# Minibinder design review: a phage tail assembly chaperone from Planifilum

The target was the phage XkdN-like tail assembly chaperone (TAC) from Planifilum, or possibly one domain of it. Its site was a mostly helical surface, with nonpolar side chains bordered by charged ones, which an 84-residue minibinder covered with two helices.

Target sequence: MTDEQDVVRWIFELMVHHLERTDERERAIHRLEVTDQGLEIVAKNGALYRVTVQRIGPPPAGKGEREMKAENAYNDVIQITVSDWNALVEACEAALNFLDYDQRKMSELRLQFPDFPWEKRAQMIKRISDQLRAAIEKIEGDVFEEVEED

Starting binder: SEEEIAELKAEVEEYEDDFDAFIEYLEDKLGTIENNLGRRPVYDFDNPPGTPFLRLYYLLQDLAEELIRNYSEFFDFVKKVLSQ

The predicted pose of the binder on its target:
Amino acid sequence: MTDEQDVVRWIFELMVHHLERTDERERAIHRLEVTDQGLEIVAKNGALYRVTVQRIGPPPAGKGEREMKAENAYNDVIQITVSDWNALVEACEAALNFLDYDQRKMSELRLQFPDFPWEKRAQMIKRISDQLRAAIEKIEGDVFEEVEED
Amino acid sequence: SEEEIAELKAEVEEYEDDFDAFIEYLEDKLGTIENNLGRRPVYDFDNPPGTPFLRLYYLLQDLAEELIRNYSEFFDFVKKVLSQ
């Protein structure tokens, strides 16, 4: 029972994480509760649901607890498809390219609109660009990259 | 002069169109990624938000929201200046 109850608690934690990021007015769930019978859900309309977890297989044969811990350490990295990964990196690179374009537009428009807070905007754009570059570089594991510190 | 104002307004509108196209592209891309992830019945959340994929995904969402707000402020400011 402990393994199944652990899964119930994991699902609870994942749902709480999601709900904390959702605008309160748009949350579909009013209450979550872990019980001995599973995860109980009160929907926004007041309906009651119960999620139960049942183990459908033992751990793989030939893998002891020590081997399972080593495999779990190896699998700590989230598993996503290559296509998902490529799409996200492509979007990040497009964002960086647009931010470079935007900086050039700002330099052209500063003289025409001097009262706009250009310094605040430039600092925001630089911060976001640096964050994106750092994140992509860390993911690619390139130890030779330098972070632009402007 | 009216000619200089019209040229500047056209330049700003072009910039607005470029920004809108970029935001539309970015939101479409993020929506596609979210839909693909939502169609798989299994996620491994061992390291949220510490996973590189999820951290980058949320950073892009925050980027889009922050840029939209800043762009709206800029365009509103420009409209006021050019309407004087």

All structures and outcomes here came from model predictions, and none from experiment. Each variant made three simultaneous substitutions in the best design so far and was compared with it. Substituted residues belong to the binder, and their contact partners to the target.

## 1. Positions 33, 52 and 57

Valine went in place of Ile33, which touched target Ala87 and Leu88; aspartate in place of Pro52, which touched Ile139; and phenylalanine in place of Tyr57, which touched Leu88. The variant was predicted to be neutral and was not kept.

Val33 and Phe57 still met Leu88, and Asp52 formed a salt bridge with target Lys138. That pairing may have offset the lost packing.

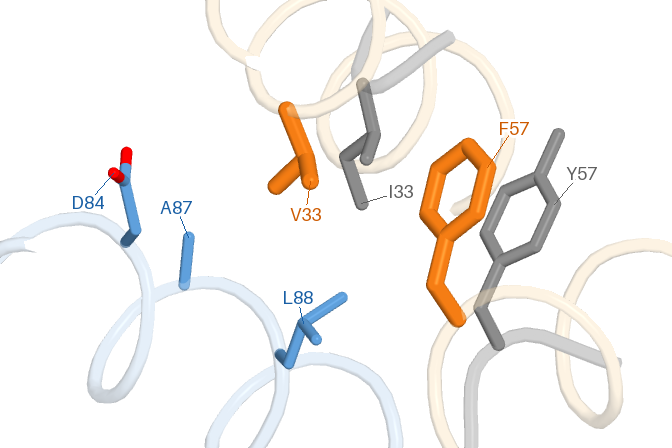
Valine for Ile33 and phenylalanine for Tyr57 near target Asp84, Ala87 and Leu88, with old side chains gray, new ones orange and target residues blue. The close-ups each come from a single predicted structure, whose polar contacts are dashed; the description keeps to bonds found in a majority of the models.

## 2. Positions 12, 46 and 70

This variant had tyrosine in place of Val12, histidine in place of Asp46 and tyrosine in place of Asn70. Val12 had rested against target Phe113 and Asn70 against Met124, while Asp46 had no regular partner. It ranked lower and was dropped.

Tyr70 added target Lys120, and His46 grazed Glu65 and Lys69. However, both Tyr12 and binder Leu82 lost Phe113, suggesting that a large ring fitted poorly there.

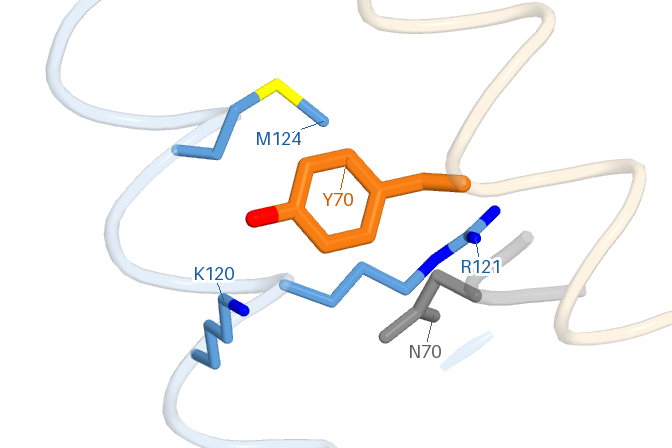
Tyrosine for Asn70, with target Lys120, Arg121 and Met124.

## 3. Positions 22, 66 and 67

Tyrosine was put in place of Phe22, aspartate in place of Glu66 and lysine in place of Leu67. Phe22 had touched target Ala95 and Phe98, and Leu67 had touched Leu99. Glu66 had met Met124 and Ile128 and paired with Arg127. The substitutions were expected to reduce affinity and were discarded.

Tyr22 kept its partners, but Asp66 and Lys67 lost theirs. Aspartate was probably too short for the salt bridge, and charged lysine ill suited to a nonpolar patch.

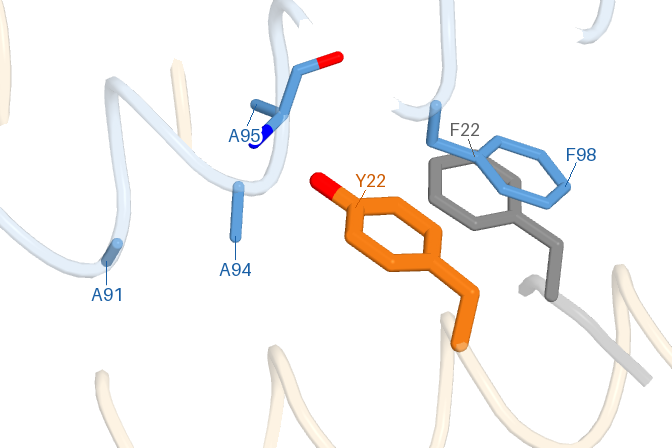
Tyrosine for Phe22, with target Ala91, Ala94, Ala95 and Phe98.

## 4. Positions 15, 59 and 78

Phenylalanine went in place of Tyr15, isoleucine in place of Leu59 and methionine in place of Val78. Tyr15 had lain against target Tyr101, Asp102, Lys105 and Leu109, hydrogen bonding to Asp102 and Arg121. Leu59 had touched Gln131 and Leu132, and Val78 only Phe113. Expected to enhance affinity, this variant became the best design so far.

The binder shifted. Phe15 gave up the hydrogen bonds but added target Phe98, and Ile59 only brushed Ala135. Met78 reached Phe113, Phe116 and Trp118, so its long, flexible side chain plausibly filled this aromatic cluster better, although its effect was not isolated.

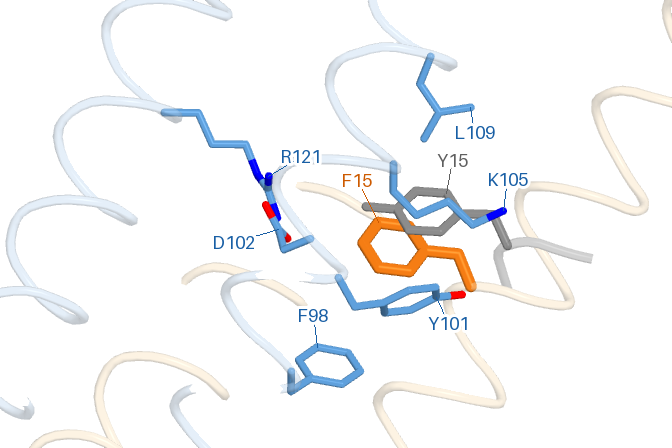
Phenylalanine for Tyr15, with target Phe98, Tyr101, Asp102, Lys105, Leu109 and Arg121.

## 5. Positions 19, 29 and 62

Here valine stood in place of Phe19, proline in place of Lys29 and serine in place of Asp62. Phe19 had touched target Phe98, Lys29 had touched Ala91 and paired with Glu90, and Asp62 had no partner. The prediction was strongly deleterious, and the variant was rejected.

Val19 kept Phe98 and Ser62 stayed free, while Pro29 lost the salt bridge and the binder moved. Proline lacks a backbone amide hydrogen and may have distorted the first helix.

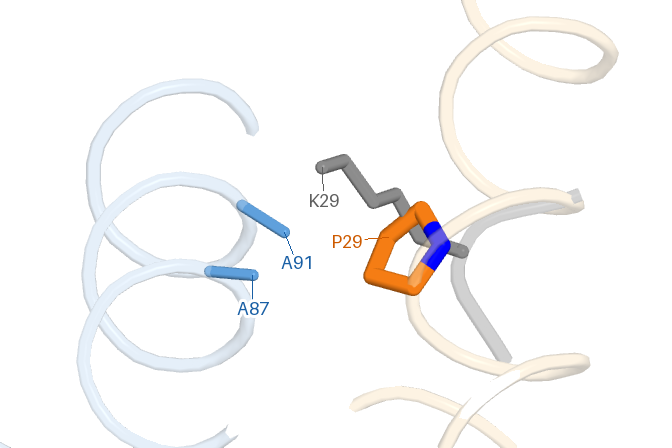
Proline for Lys29 near target Ala87 and Ala91, with the old binder overlaid on the new pose.

## 6. Positions 53, 55 and 63

Threonine went in place of Phe53, tryptophan in place of Arg55 and glutamine in place of Leu63. Phe53 had sat among target Ile80, Asp84, Trp85 and Leu88, and Leu63 against Ile128 and Leu132. Arg55 had no lasting contact. This variant ranked far lower and was set aside.

In an altered pose, Thr53 scarcely reached Trp85 and Leu88. Trp55 found Ile139, and Gln63 hydrogen bonded to Gln131 but lost Leu132. These gains probably could not replace the nonpolar packing.

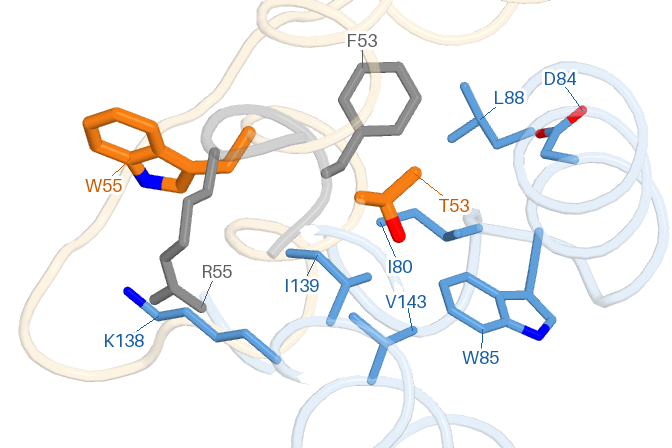
Threonine for Phe53 and tryptophan for Arg55, with target residues including Trp85, Leu88 and Ile139.

## 7. Positions 47, 56 and 77

The substitutions were aspartate in place of Asn47, alanine in place of Leu56 and tyrosine in place of Phe77. Asn47 had grazed target Asp76, and Phe77 had touched Phe116. Leu56 had met Leu88, Cys92, Ala135, Ile136 and Ile139. Affinity was expected to stay about level, so nothing was carried forward.

Asp47 made no contact, Ala56 retained only Ile139 and Tyr77 added Phe113. The contacts did not clearly explain why shrinking Leu56 was tolerated.

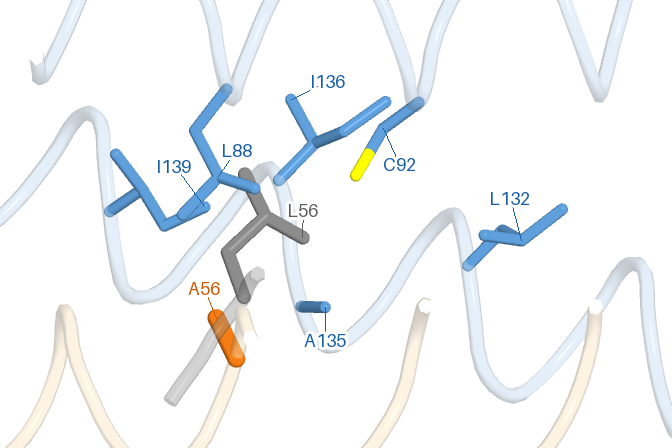
Alanine for Leu56, with target residues including Leu88, Cys92 and Ile139.

## 8. Positions 42, 59 and 78

Phenylalanine went in place of the unengaged Val42, histidine in place of Ile59, which brushed target Ala135, and arginine in place of Met78, which touched Phe113, Phe116 and Trp118. The combination was predicted to be deleterious and was not adopted.

With the binder repositioned, Phe42 met target Ile78 and His59 met Gln131. Arg78 retained only Phe113, suggesting that the aromatic cluster preferred an uncharged partner.

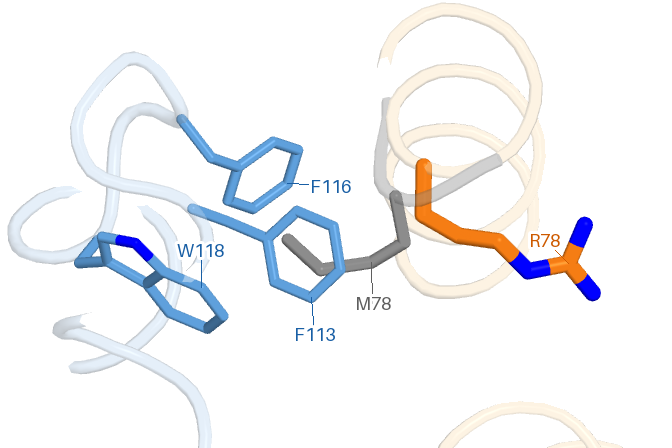
Arginine for Met78, with target Phe113, Phe116 and Trp118.

## 9. Positions 8, 22 and 55

This variant carried phenylalanine in place of Leu8, tyrosine in place of Phe22 and asparagine in place of Arg55. Leu8 had touched target Gln112 and Phe113, Phe22 had touched Ala95 and Phe98, and Arg55 had been free. A large reduction in affinity was expected, and it was dropped.

The binder moved, with Phe8 losing Phe113, Tyr22 losing Ala95 and Asn55 skimming Ala135. Extra bulk may have unseated the first helix, although Tyr22 had kept Ala95 in variant 3.

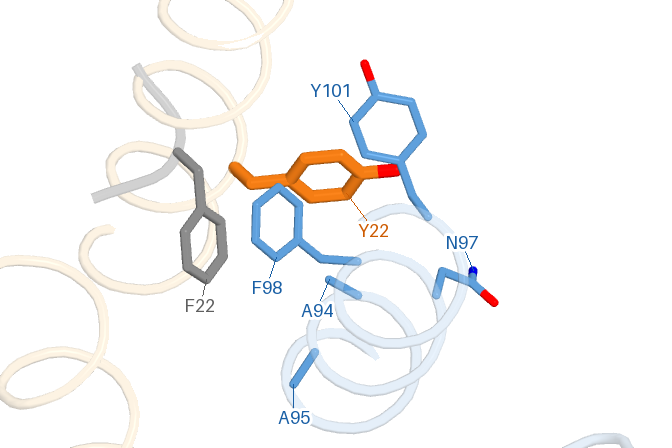
Tyrosine for Phe22, with target residues including Ala95, Phe98 and Tyr101.

## 10. Positions 47, 53 and 66

Glutamate went in place of both Asn47 and Phe53, and leucine in place of Glu66. Asn47 had grazed target Asp76, Phe53 had occupied the patch around Trp85 and Leu88, and Glu66 had touched Ile128 and paired with Arg127. Ranking far lower, the variant was discarded.

The pose changed, and Glu47 was left free. Glu53 hydrogen bonded to Trp85 but lost Ile80 and Asp84, while Leu66 could not form a salt bridge. A negative charge probably suited this largely nonpolar patch beside target Asp84 poorly.

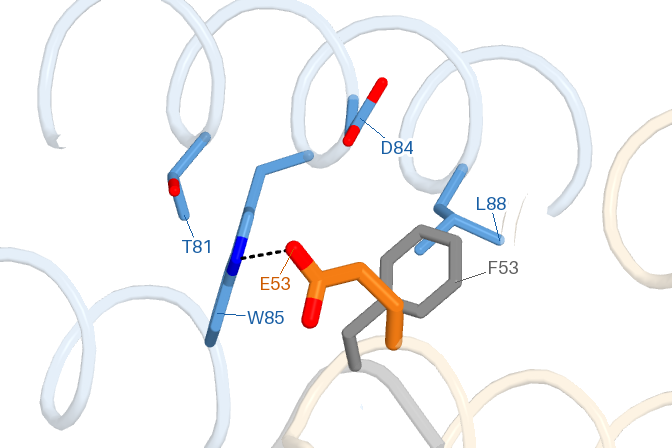
Glutamate for Phe53 near target Thr81, Asp84, Trp85 and Leu88, with the old binder overlaid on the new pose.

## 11. Positions 15, 34 and 40

Tyrosine returned in place of Phe15, which spanned target Phe98, Tyr101, Asp102, Lys105 and Leu109. Asparagine went in place of the unengaged Glu34, and isoleucine in place of Arg40, which paired with target Asp84 and hydrogen bonded to the Gln79 backbone. The ranking was essentially unchanged, and the best design so far stood.

In a shifted pose, Tyr15 regained its Asp102 hydrogen bond but lost Phe98. Asn34 stayed free and Ile40 grazed Ile78. Either ring seemed acceptable at position 15, which cautioned against crediting Phe15 for variant 4.

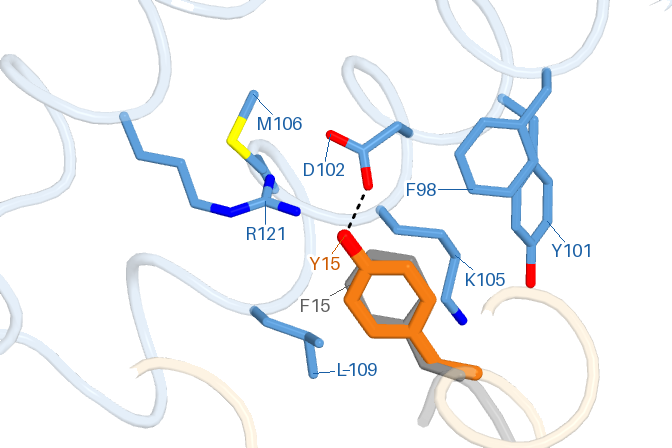
Tyrosine for Phe15, with target residues including Phe98, Tyr101, Asp102 and Lys105.

## 12. Positions 15, 22 and 57

Leucine went in place of Phe15, isoleucine in place of Phe22 and methionine in place of Tyr57. The old rings had covered, respectively, target residues between Phe98 and Leu109, Ala95 and Phe98, and Leu88. Predicted to be strongly deleterious, the variant was rejected.

As the binder moved, Leu15 lost Phe98, Asp102 and Leu109 while gaining Met106. Ile22 traded Ala95 for Ala94, and Met57 kept Leu88. Nonpolar character alone was apparently insufficient without the broad aromatic faces.

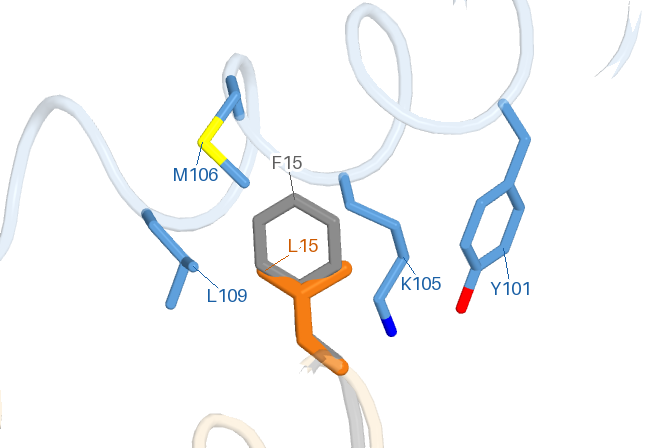
Leucine for Phe15 near target Tyr101, Lys105, Met106 and Leu109, with the old binder overlaid on the new pose.

## 13. Positions 41, 63 and 81

Arginine went in place of the unengaged Pro41, isoleucine in place of Leu63, which touched target Ile128 and Leu132, and lysine in place of Val81, which touched Phe113. This set was predicted to be beneficial and became the best design so far.

The pose adjusted, Arg41 stayed free and Ile63 kept both partners. Lys81 retained Phe113 and added a salt bridge to target Asp115. Lysine's hydrocarbon stem and charged tip could serve both neighbours, a plausible but unproven source of the gain.

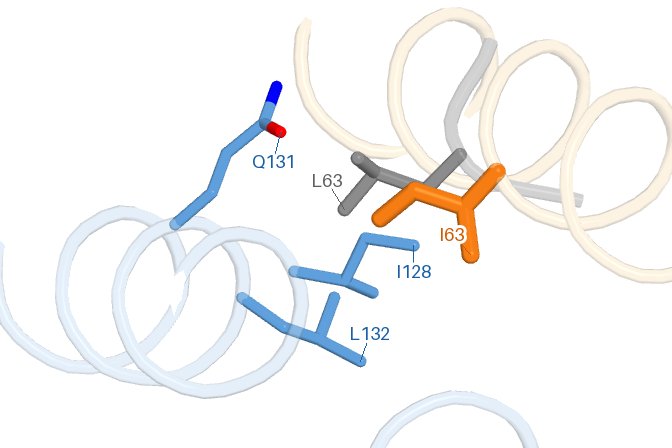
Isoleucine for Leu63, with target Ile128, Gln131 and Leu132.

## 14. Positions 22, 55 and 78

Glutamine stood in place of both Phe22 and Arg55, and proline in place of Met78. Phe22 had touched target Ala95 and Phe98, Arg55 had lain near the like-charged Lys138, and Met78 had filled the aromatic cluster. The substitutions were expected to reduce affinity sharply and were not kept.

Gln22 held only Phe98, Pro78 only Phe113, and Gln55 nothing. Lost packing and a proline within the second helix probably outweighed any relief of charge repulsion.

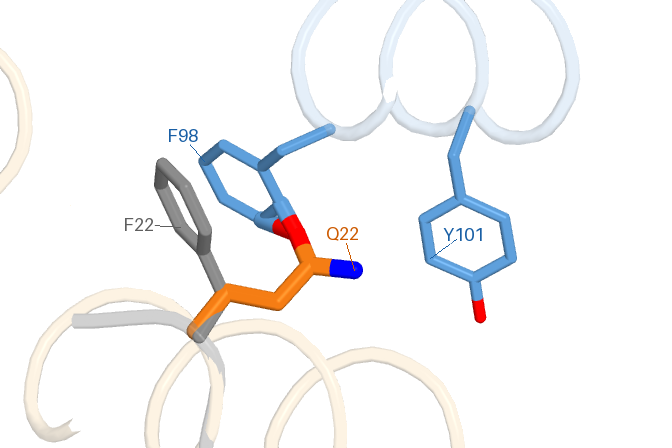
Glutamine for Phe22 near target Phe98 and Tyr101, with the old binder overlaid on the new pose.

## 15. Positions 41, 57 and 81

Tyrosine went in place of the free Arg41, phenylalanine in place of Tyr57, which touched target Leu88, and proline in place of Lys81, which touched Phe113 and paired with Asp115. The predicted effect was neutral, leaving the best design so far unchanged.

Tyr41 made no contact, Phe57 kept Leu88 and Pro81 kept Phe113. The Asp115 bridge thus appeared dispensable, though binder Lys29 and Arg40 regained bridges that may have compensated. Proline was perhaps tolerated because it lay near the helix end.

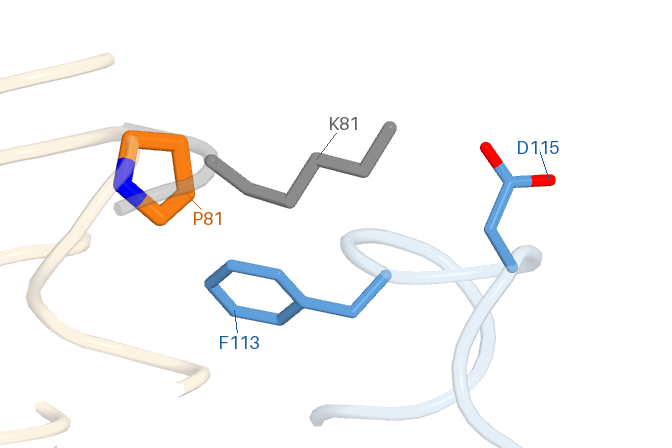
Proline for Lys81, with target Phe113 and Asp115.

## 16. Positions 11, 26 and 82

Histidine went in place of Glu11, asparagine in place of Leu26 and lysine in place of Leu82. Glu11 had paired with target Lys105 near the like-charged Glu108, Leu26 had touched Ala91, and Leu82 had touched Phe113. The variant ranked much lower and was dropped.

Asn26 and Lys82 lost contact, and His11 met target Phe98 and Tyr101 instead. Removing a salt bridge and two nonpolar contacts probably let the binder slide.

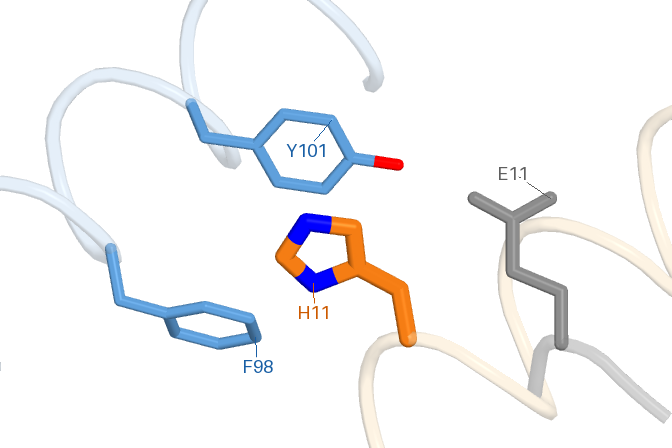
Histidine for Glu11 near target Phe98 and Tyr101, with the old binder overlaid on the new pose.

## 17. Positions 44, 51 and 60

Isoleucine went in place of Asp44 and Thr51, two loop residues without partners, and of Leu60, which touched target Ala91, Cys92 and Leu132. Little change in affinity was expected, and the variant was not adopted.

In a shifted pose, Ile44 reached target Ile78, Ile51 stayed free and Ile60 lost only Ala91. The conservative exchange at position 60 apparently preserved enough packing.

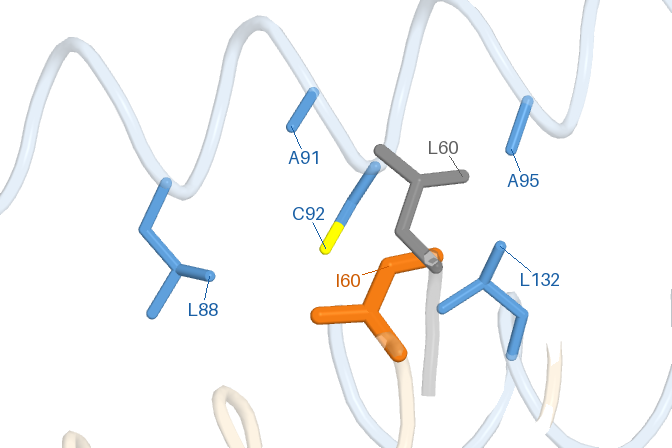
Isoleucine for Leu60, with target Leu88, Ala91, Cys92, Ala95 and Leu132.

## The final design and what the target favors

Variant 13 was the best overall. It ranked higher than the start, had a confidently predicted interface, and carried Phe15, Arg41, Ile59, Ile63, Met78 and Lys81.

Final binder: SEEEIAELKAEVEEFEDDFDAFIEYLEDKLGTIENNLGRRRVYDFDNPPGTPFLRLYYILQDIAEELIRNYSEFFDFMKKKLSQ

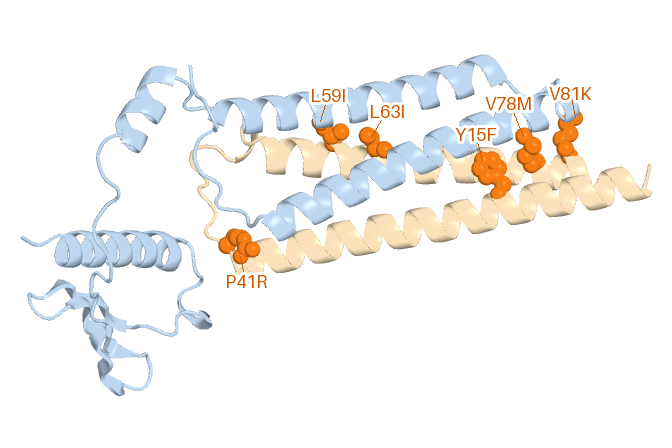
The final complex, with the target pale blue, the binder pale orange and side chains that differ from the start as orange spheres.

Because substitutions came in threes, advice on single positions remains inference. The predictions favored aromatic anchors on the binder: phenylalanine or tyrosine at 15 beside target Tyr101 and Leu109, phenylalanine at 22 against Ala95 and Phe98, and phenylalanine at 53 against Trp85 and Leu88.

They also favored aliphatic residues at binder positions 60, 63 and 67, facing target Cys92, Leu99, Ile128 and Leu132. The target's Phe113, Phe116 and Trp118 cluster was best served by methionine at 78, supported by Leu8, Val12 and Leu82. At the rim, binder Glu11 and Glu66 complemented target Lys105 and Arg127, while Lys81's bridge to Asp115 seemed optional.

The predictions disfavored small or polar replacements for the anchors, charges in nonpolar patches, bulky rings at binder positions 8 and 12, and prolines at helical positions 29 and 78.